The target was UTP--glucose-1-phosphate uridylyltransferase from Lactobacillales: MLLGDDVTRDKTPLTKQLINSFTKTGAATLAVKRVPRQDVSKYGIIDPAKQVTPGLYNVKRFVEKPDPQTAPSDLAIIGRYVLTPQIFTALSETQPDSSGEIQLTTAIDILNQTQRVFAHEFKGERYDTGNKLSWLETNIKFGLRNPEIAGDLKKYLKETVFAMKSTK

The starting design was an 86-residue minibinder: GFDFSDKSLVIIEEERSPDGPVRIVLELLEGPDSDVPPADRLRERLDAVEARLREMYDRIGYEVLEIERVPYPNGSSRLVARLKPR

The two are predicted to dock like this:
Amino acid sequence: MLLGDDVTRDKTPLTKQLINSFTKTGAATLAVKRVPRQDVSKYGIIDPAKQVTPGLYNVKRFVEKPDPQTAPSDLAIIGRYVLTPQIFTALSETQPDSSGEIQLTTAIDILNQTQRVFAHEFKGERYDTGNKLSWLETNIKFGLRNPEIAGDLKKYLKETVFAMKSTK
Amino acid sequence: GFDFSDKSLVIIEEERSPDGPVRIVLELLEGPDSDVPPADRLRERLDAVEARLREMYDRIGYEVLEIERVPYPNGSSRLVARLKPR
């Protein structure tokens, strides 16, 4: 095994999937998910090629914050990466963007010129793509862990979700 | 066919704060044939990795706010860096 079991045990399920993909393929791997087309300008976006296996893409190029009209896809990088140390060389070769920032996406595009970088499509539970949903999820988690209100909150959530199914 | 000549991995998890610095968890892990090194050797490796991380991020325009060493149960450690663009 490339990594000790304790290291992988501490990782989120998504990061474990990236490590598994790297172990299987020998290639650096990063996570992507589909986002609404209008949102692609907020992310690094991949230009996907053929899938190696279902959900694991070869990548032609990586594009930072593209215009939605010209973006090569709606597959957005979601901030989880398993890379090789050569990423540090690529970062040193990366020019600042128009805002003066050096973008990891651009460095990964450089890395992809000399070694294969795959994209693993995450299809699990939706991550919060804005602070509003994450804030709400956090408050729900704390409420469900508070013994004074957890029972009532759980009942409310179950009934609310059921009512939404019946109006479908 | 894998190339393990370097035998090291860089794991990056990015987390943006609406009002604060970007938090990057970065791990540079030893290759698959390494047992947990003796404490002195581990410390020397982490010192070298930290110095390299500071040099590289300084060069590319980030201020390193903090680097924390977080132990794993098997006696190895990771580096957690908090960075802010200059």

The site centred on a target strand, R80 to L83. The binder's first strand paired with it, making backbone hydrogen bonds from V10, I12 and E14 to target L83, Y81 and G79. Nearby, the target presented helical I19, F22, F88 and L91, a loop carrying K11, and another carrying P96 and I102. All structures and binding changes here came from computational predictions, not measurements.

## Design 1

R78->E reversed a charge on the binder's fourth strand, where the arginine lay near the like-charged target K11. Predicted binding vs. the starting design: weaker. No reliable pose emerged. Relieving the repulsion might have been expected to help, so the contacts left this unexplained. The starting design was kept.

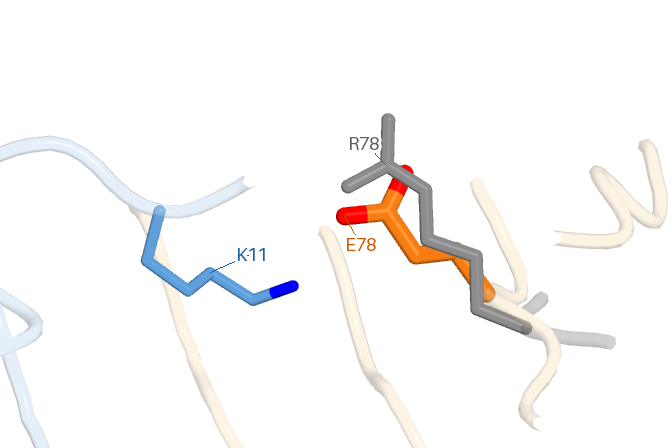
R78->E near target K11, with the variant laid onto the earlier pose (old side chain gray, new one orange, target residues blue). Dashes in these pictures mark polar contacts in a single prediction; the description keeps to bonds found in a majority of the models.

## Design 2

In L9->M + R52->L + I60->V, strand residue L9 had touched target L3, F22 and V82. On the binder's first helix, R52 had lacked a steady partner and I60 had met target L91 and I102. Predicted binding surpassed that of the starting design, and all three swaps were carried forward.

The pose shifted: M9 lay against target I19, F22 and V82, L52 against F88, and V60 against E101. A greasy side chain beside F88 plausibly helped, though no swap was tested alone.

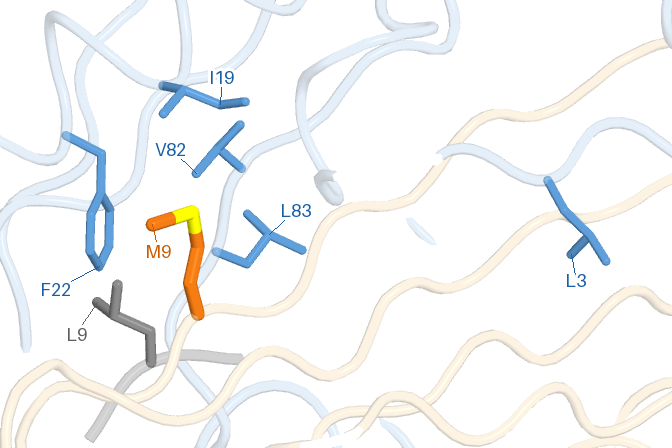
L9->M among target L3, I19, F22, V82 and L83.

## Design 3

V60->F enlarged a helix residue that had touched only target E101. The short version from the model: likely better binding. F60 rested on target I102 and Q103, while binder E13 gained a salt bridge to K11 and binder P18 reached W135. The ring probably covered more of this loop than valine could. This became the best design so far.

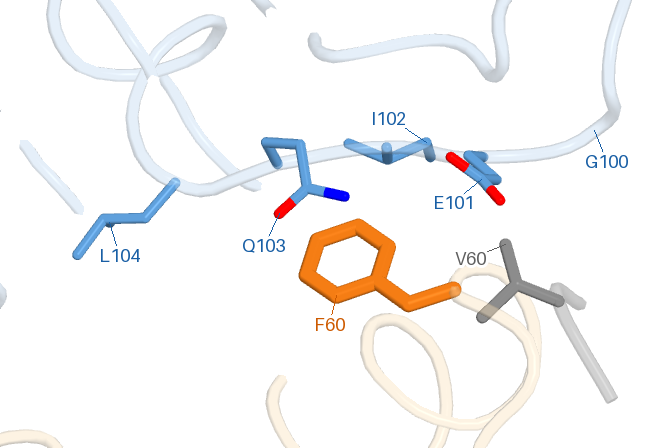
V60->F beside target G100 to L104.

## Design 4

F2->L + E14->K + F60->R changed the binder's contacts with target F88, G79 to Y81, and I102 and Q103, respectively. Benchmarked against the best design so far, the variant ranked lower for predicted binding and was dropped.

L2 let go of F88, and K14 kept only the backbone bond to G79. R60 still touched I102 and hydrogen-bonded to the backbone of target L91 and T94. The new polar bonds apparently did not repay the lost packing.

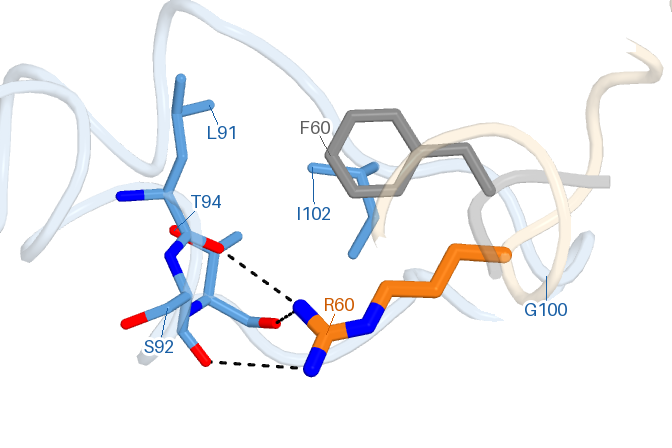
F60->R near target L91, T94 and I102, with the old binder laid onto the new pose.

## Design 5

L26->M + F60->M + N74->D altered a strand residue on target F88, the ring on I102 and Q103, and a loop residue on L3. This binder was predicted to underperform the best design so far.

M26 held on to F88 and M60 met L91 and I102, but D74 had no stable partner. Binder F2 and F4 both left F88. Thinner coverage of that ring may have contributed.

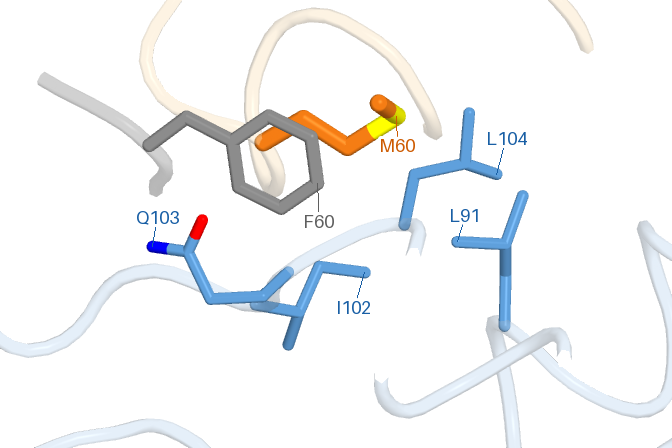
F60->M with target L91, I102, Q103 and L104.

## Design 6

In F4->L + V10->T + E13->N, loop residue F4 had covered target P85 and F88. V10 had paired with L83 amid P85, I87 and F88, and E13 had engaged K11, T15 and R80. Predicted binding vs. the best design so far: far weaker.

The model found no trustworthy pose. Threonine resembles valine in shape but would put a hydroxyl into a hydrophobic patch, one possible cause among the three swaps.

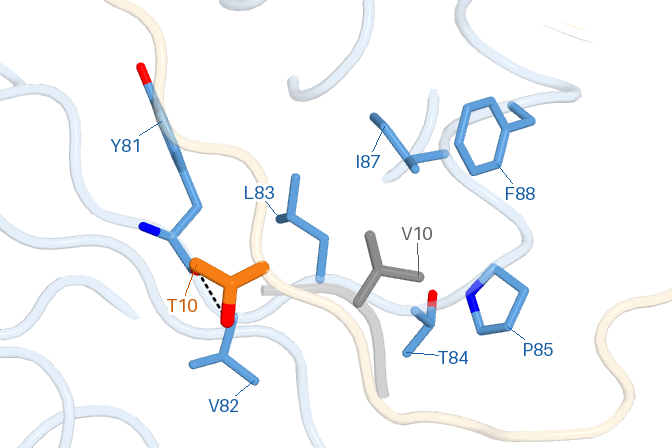
V10->T beside target Y81 to P85, I87 and F88.

## Design 7

F4->W + S8->K + S17->F enlarged three binder loop residues. F4 had rested on target P85 and F88, S8 had touched P85, and S17 had grazed W135. Computed binding trailed that of the best design so far by a wide margin.

The pose moved, and neither new ring settled on the target. K8 stayed by P85, while binder F2 lost F88 and E13 lost K11. The added bulk may have unseated the binder.

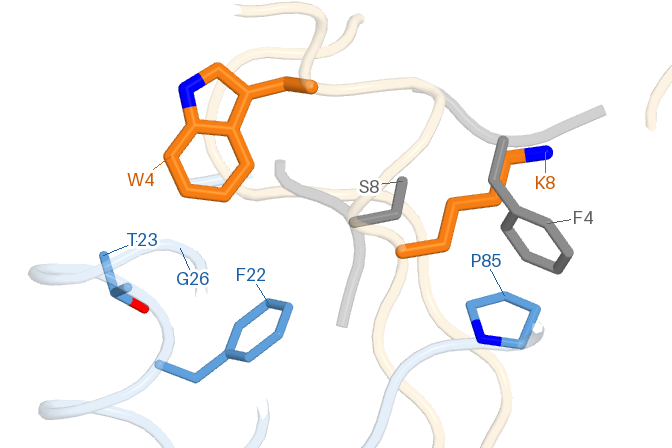
F4->W and S8->K near target F22, T23, G26 and P85, with the old binder laid onto the new pose.

## Design 8

E13->D shortened a strand residue that had formed a salt bridge with target K11, hydrogen-bonded to T15 and leaned on R80. The predicted result, in short: likely worse binding.

D13 formed a salt bridge with R80 instead, and binder E27 lost its packing against V7 and K11. Since the charge was unchanged, side-chain length was the likelier issue.

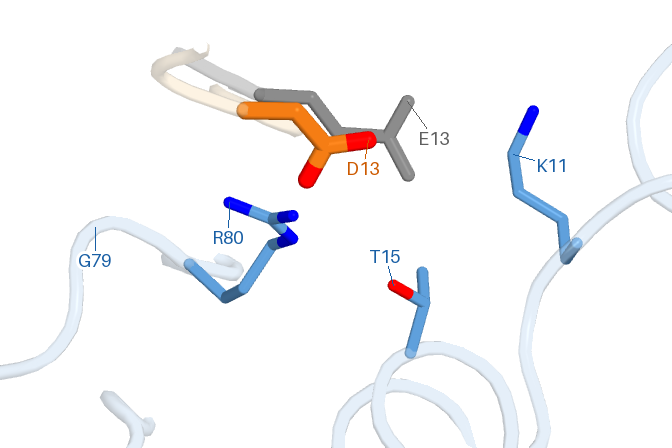
E13->D among target K11, T15, G79 and R80.

## Design 9

S8->K + I11->F + R59->Y replaced a loop residue on target P85, a strand residue on I19, and a helix residue on P96 and I102. Against the best design so far, the variant ranked far lower for predicted binding.

No dependable pose was obtained. A ring at position 11 might have crowded the paired strands, but K8 had also featured in design 7, and the cause stayed open.

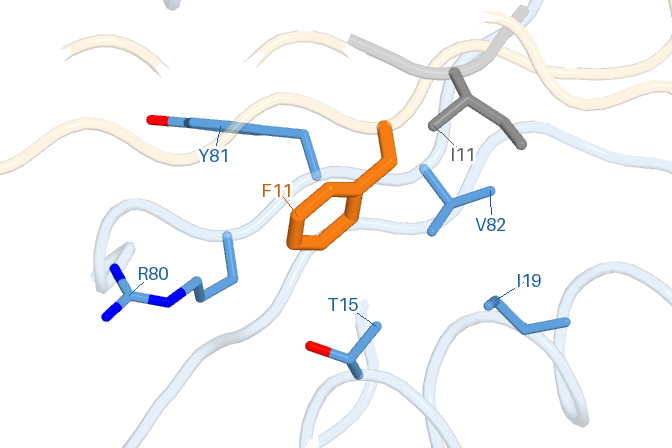
I11->F near target T15, I19, R80, Y81 and V82.

## Design 10

In M9->A + E27->K + L52->K, M9 had spanned target I19, F22 and V82. E27, on the second strand, had touched V7 and formed a salt bridge with K11, and L52 had lain on F88 and L91. This binder was expected to underperform the best design so far by a large margin.

A9 reached only F22, and K27 lost contact with the target. K52 kept F88 and hydrogen-bonded to S92 but gave up L91. Reduced hydrophobic burial and a positive charge near K11 were both plausible costs.

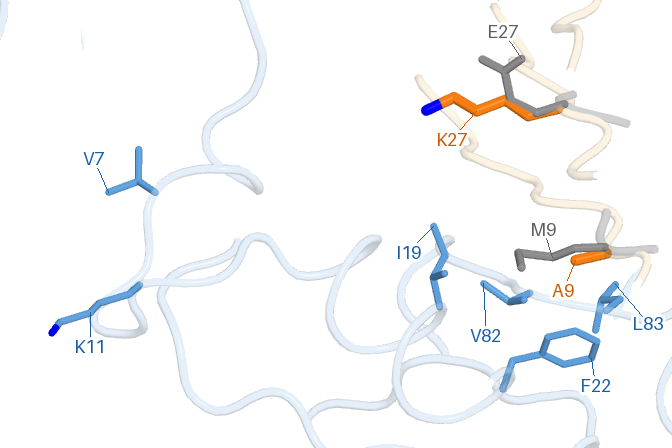
M9->A and E27->K with target V7, K11, I19, F22, V82 and L83.

## Design 11

F4->L + E13->M + L52->F changed the loop ring on target P85 and F88, the glutamate on K11, T15 and R80, and the helix leucine on F88 and L91. Predicted binding vs. the best design so far: stronger. All three swaps were kept.

L4 touched only P85, M13 lay along R80, and F52 covered F88, L91 and S92. Binder D6 and E14 gained hydrogen bonds to target Q86 and Y81. F52 may have taken over from F4 on F88. The salt bridge at position 13 proved dispensable here, perhaps because methionine kept the length that aspartate and asparagine lacked.

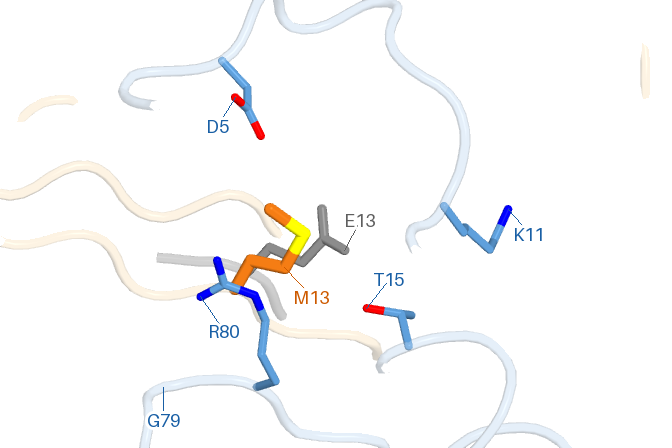
E13->M among target D5, K11, T15, G79 and R80.

## Design 12

M9->L + V70->K + Y72->Q altered the methionine on target I19, F22 and V82, a third-strand valine with no steady partner, and a loop tyrosine that brushed V7 and R9. Modelled binding trailed that of the best design so far.

L9 missed I19, neither K70 nor Q72 engaged the target, and binder E27 lost its salt bridge to K11. As in designs 2 and 10, methionine seemed to have the better reach, although other swaps accompanied each comparison.

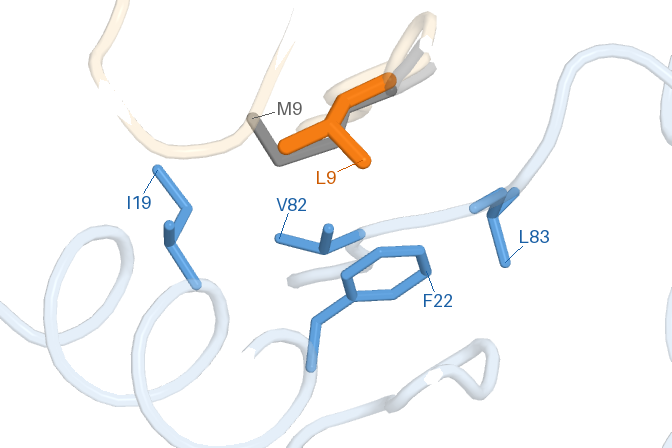
M9->L beside target I19, F22, V82 and L83.

## Design 13

L4->F restored the original ring at a loop position touching target P85. The model's short answer: likely worse binding.

F4 regained F88, but binder D6 lost its hydrogen bond to Q86 and F60 left T94. With F52 already on F88, another ring may have nudged the binder away from better contacts. This single swap supported leucine in this background, though it had not rescued design 6.

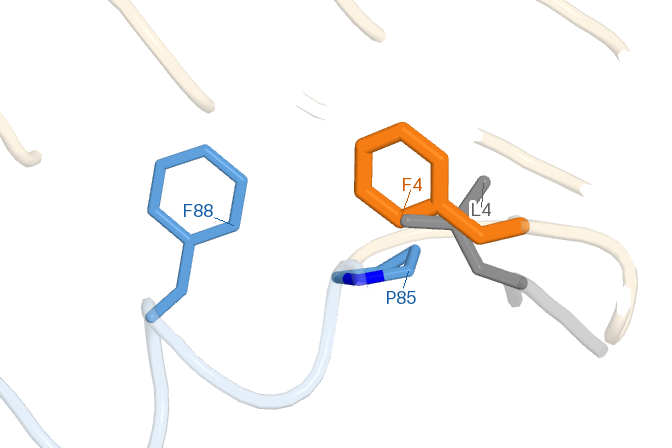
L4->F with target P85 and F88.

## Design 14

In L4->F + E14->F + N74->D, L4 had touched target P85, E14 had packed against and hydrogen-bonded to Y81, and N74 had lacked a lasting contact. Compared with the best design so far, the variant ranked much lower for predicted binding.

F4 again reached F88, and D74 stayed unengaged. F14 kept the backbone bonds and spread over target Y81, G100, E101 and L104, but lost the hydrogen bond to Y81. Binder F60 came off T94 and I102. The drop exceeded that for L4->F alone, possibly because F14 competed with F60 for the same loop.

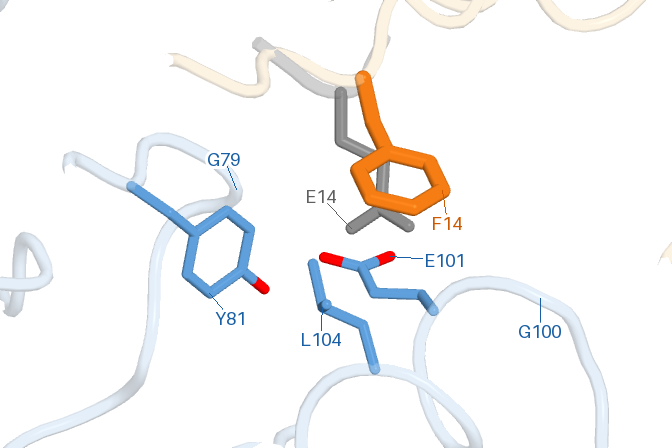
E14->F among target G79, Y81, G100, E101 and L104.

## Design 15

F2->Y + S8->L + F60->I changed the ring on target F88, a serine skimming F22 and L83 to P85, and the ring spanning T94 to P96 and I102. This binder was predicted to fall far short of the best design so far.

Y2 stayed on F88 and L8 touched P85, but I60 retained only I102. Binder V10 lost I87, L28 lost F88, and E14 lost its backbone bond to R80. The smaller footprint at position 60 was a likely contributor, consistent with design 3.

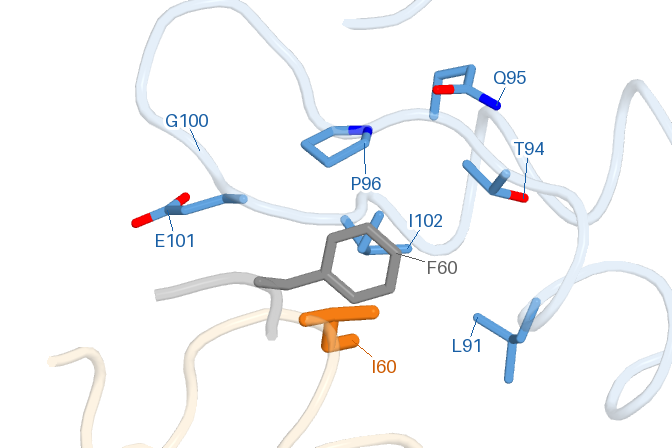
F60->I near target L91, T94 to P96 and G100 to I102.

## What the predictions favor

Design 11 was the best overall, with a confident modelled interface and far better predicted binding than the start. It carried F4->L + L9->M + E13->M + R52->F + I60->F: GFDLSDKSMVIIMEERSPDGPVRIVLELLEGPDSDVPPADRLRERLDAVEAFLREMYDRFGYEVLEIERVPYPNGSSRLVARLKPR

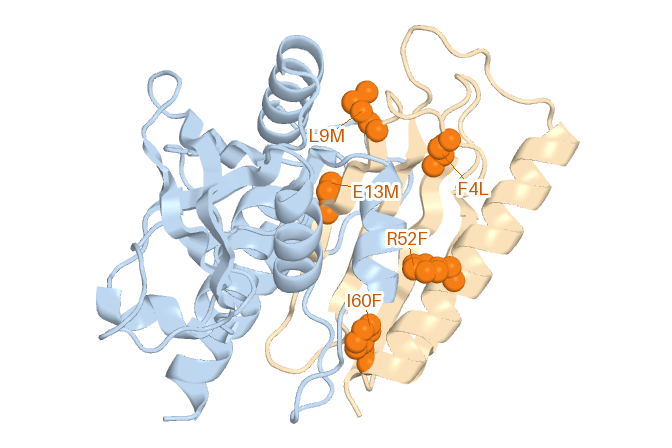
The final complex, with the target pale blue, the binder pale orange and side chains that differ from the start as orange spheres.

The predictions favored a binder strand paired with target G79 to L83 through V10, I12 and E14, with hydrophobic packing on both sides. On one side, flexible M9 and I11 covered target I19 and V82, with M9 also reaching F22. On the other, binder F2, V10, L26, L28 and F52 surrounded target F88, while a smaller leucine suited position 4. Position 60 favored an aromatic ring across target T94 to P96 and I102, and position 13 a long side chain along R80. Polar support came from binder D6, E14, D19 and E27, meeting target Q86, Y81, K132 and K11.

The single swaps to avoid were R78->E, E13->D and, alongside F52 and M13, L4->F. Combined swaps gave less certain warnings against a polar residue at 10, shorter residues at 9, extra bulk at 8, 11 or 14, lysine at 14 or 27, and losing the ring at 60.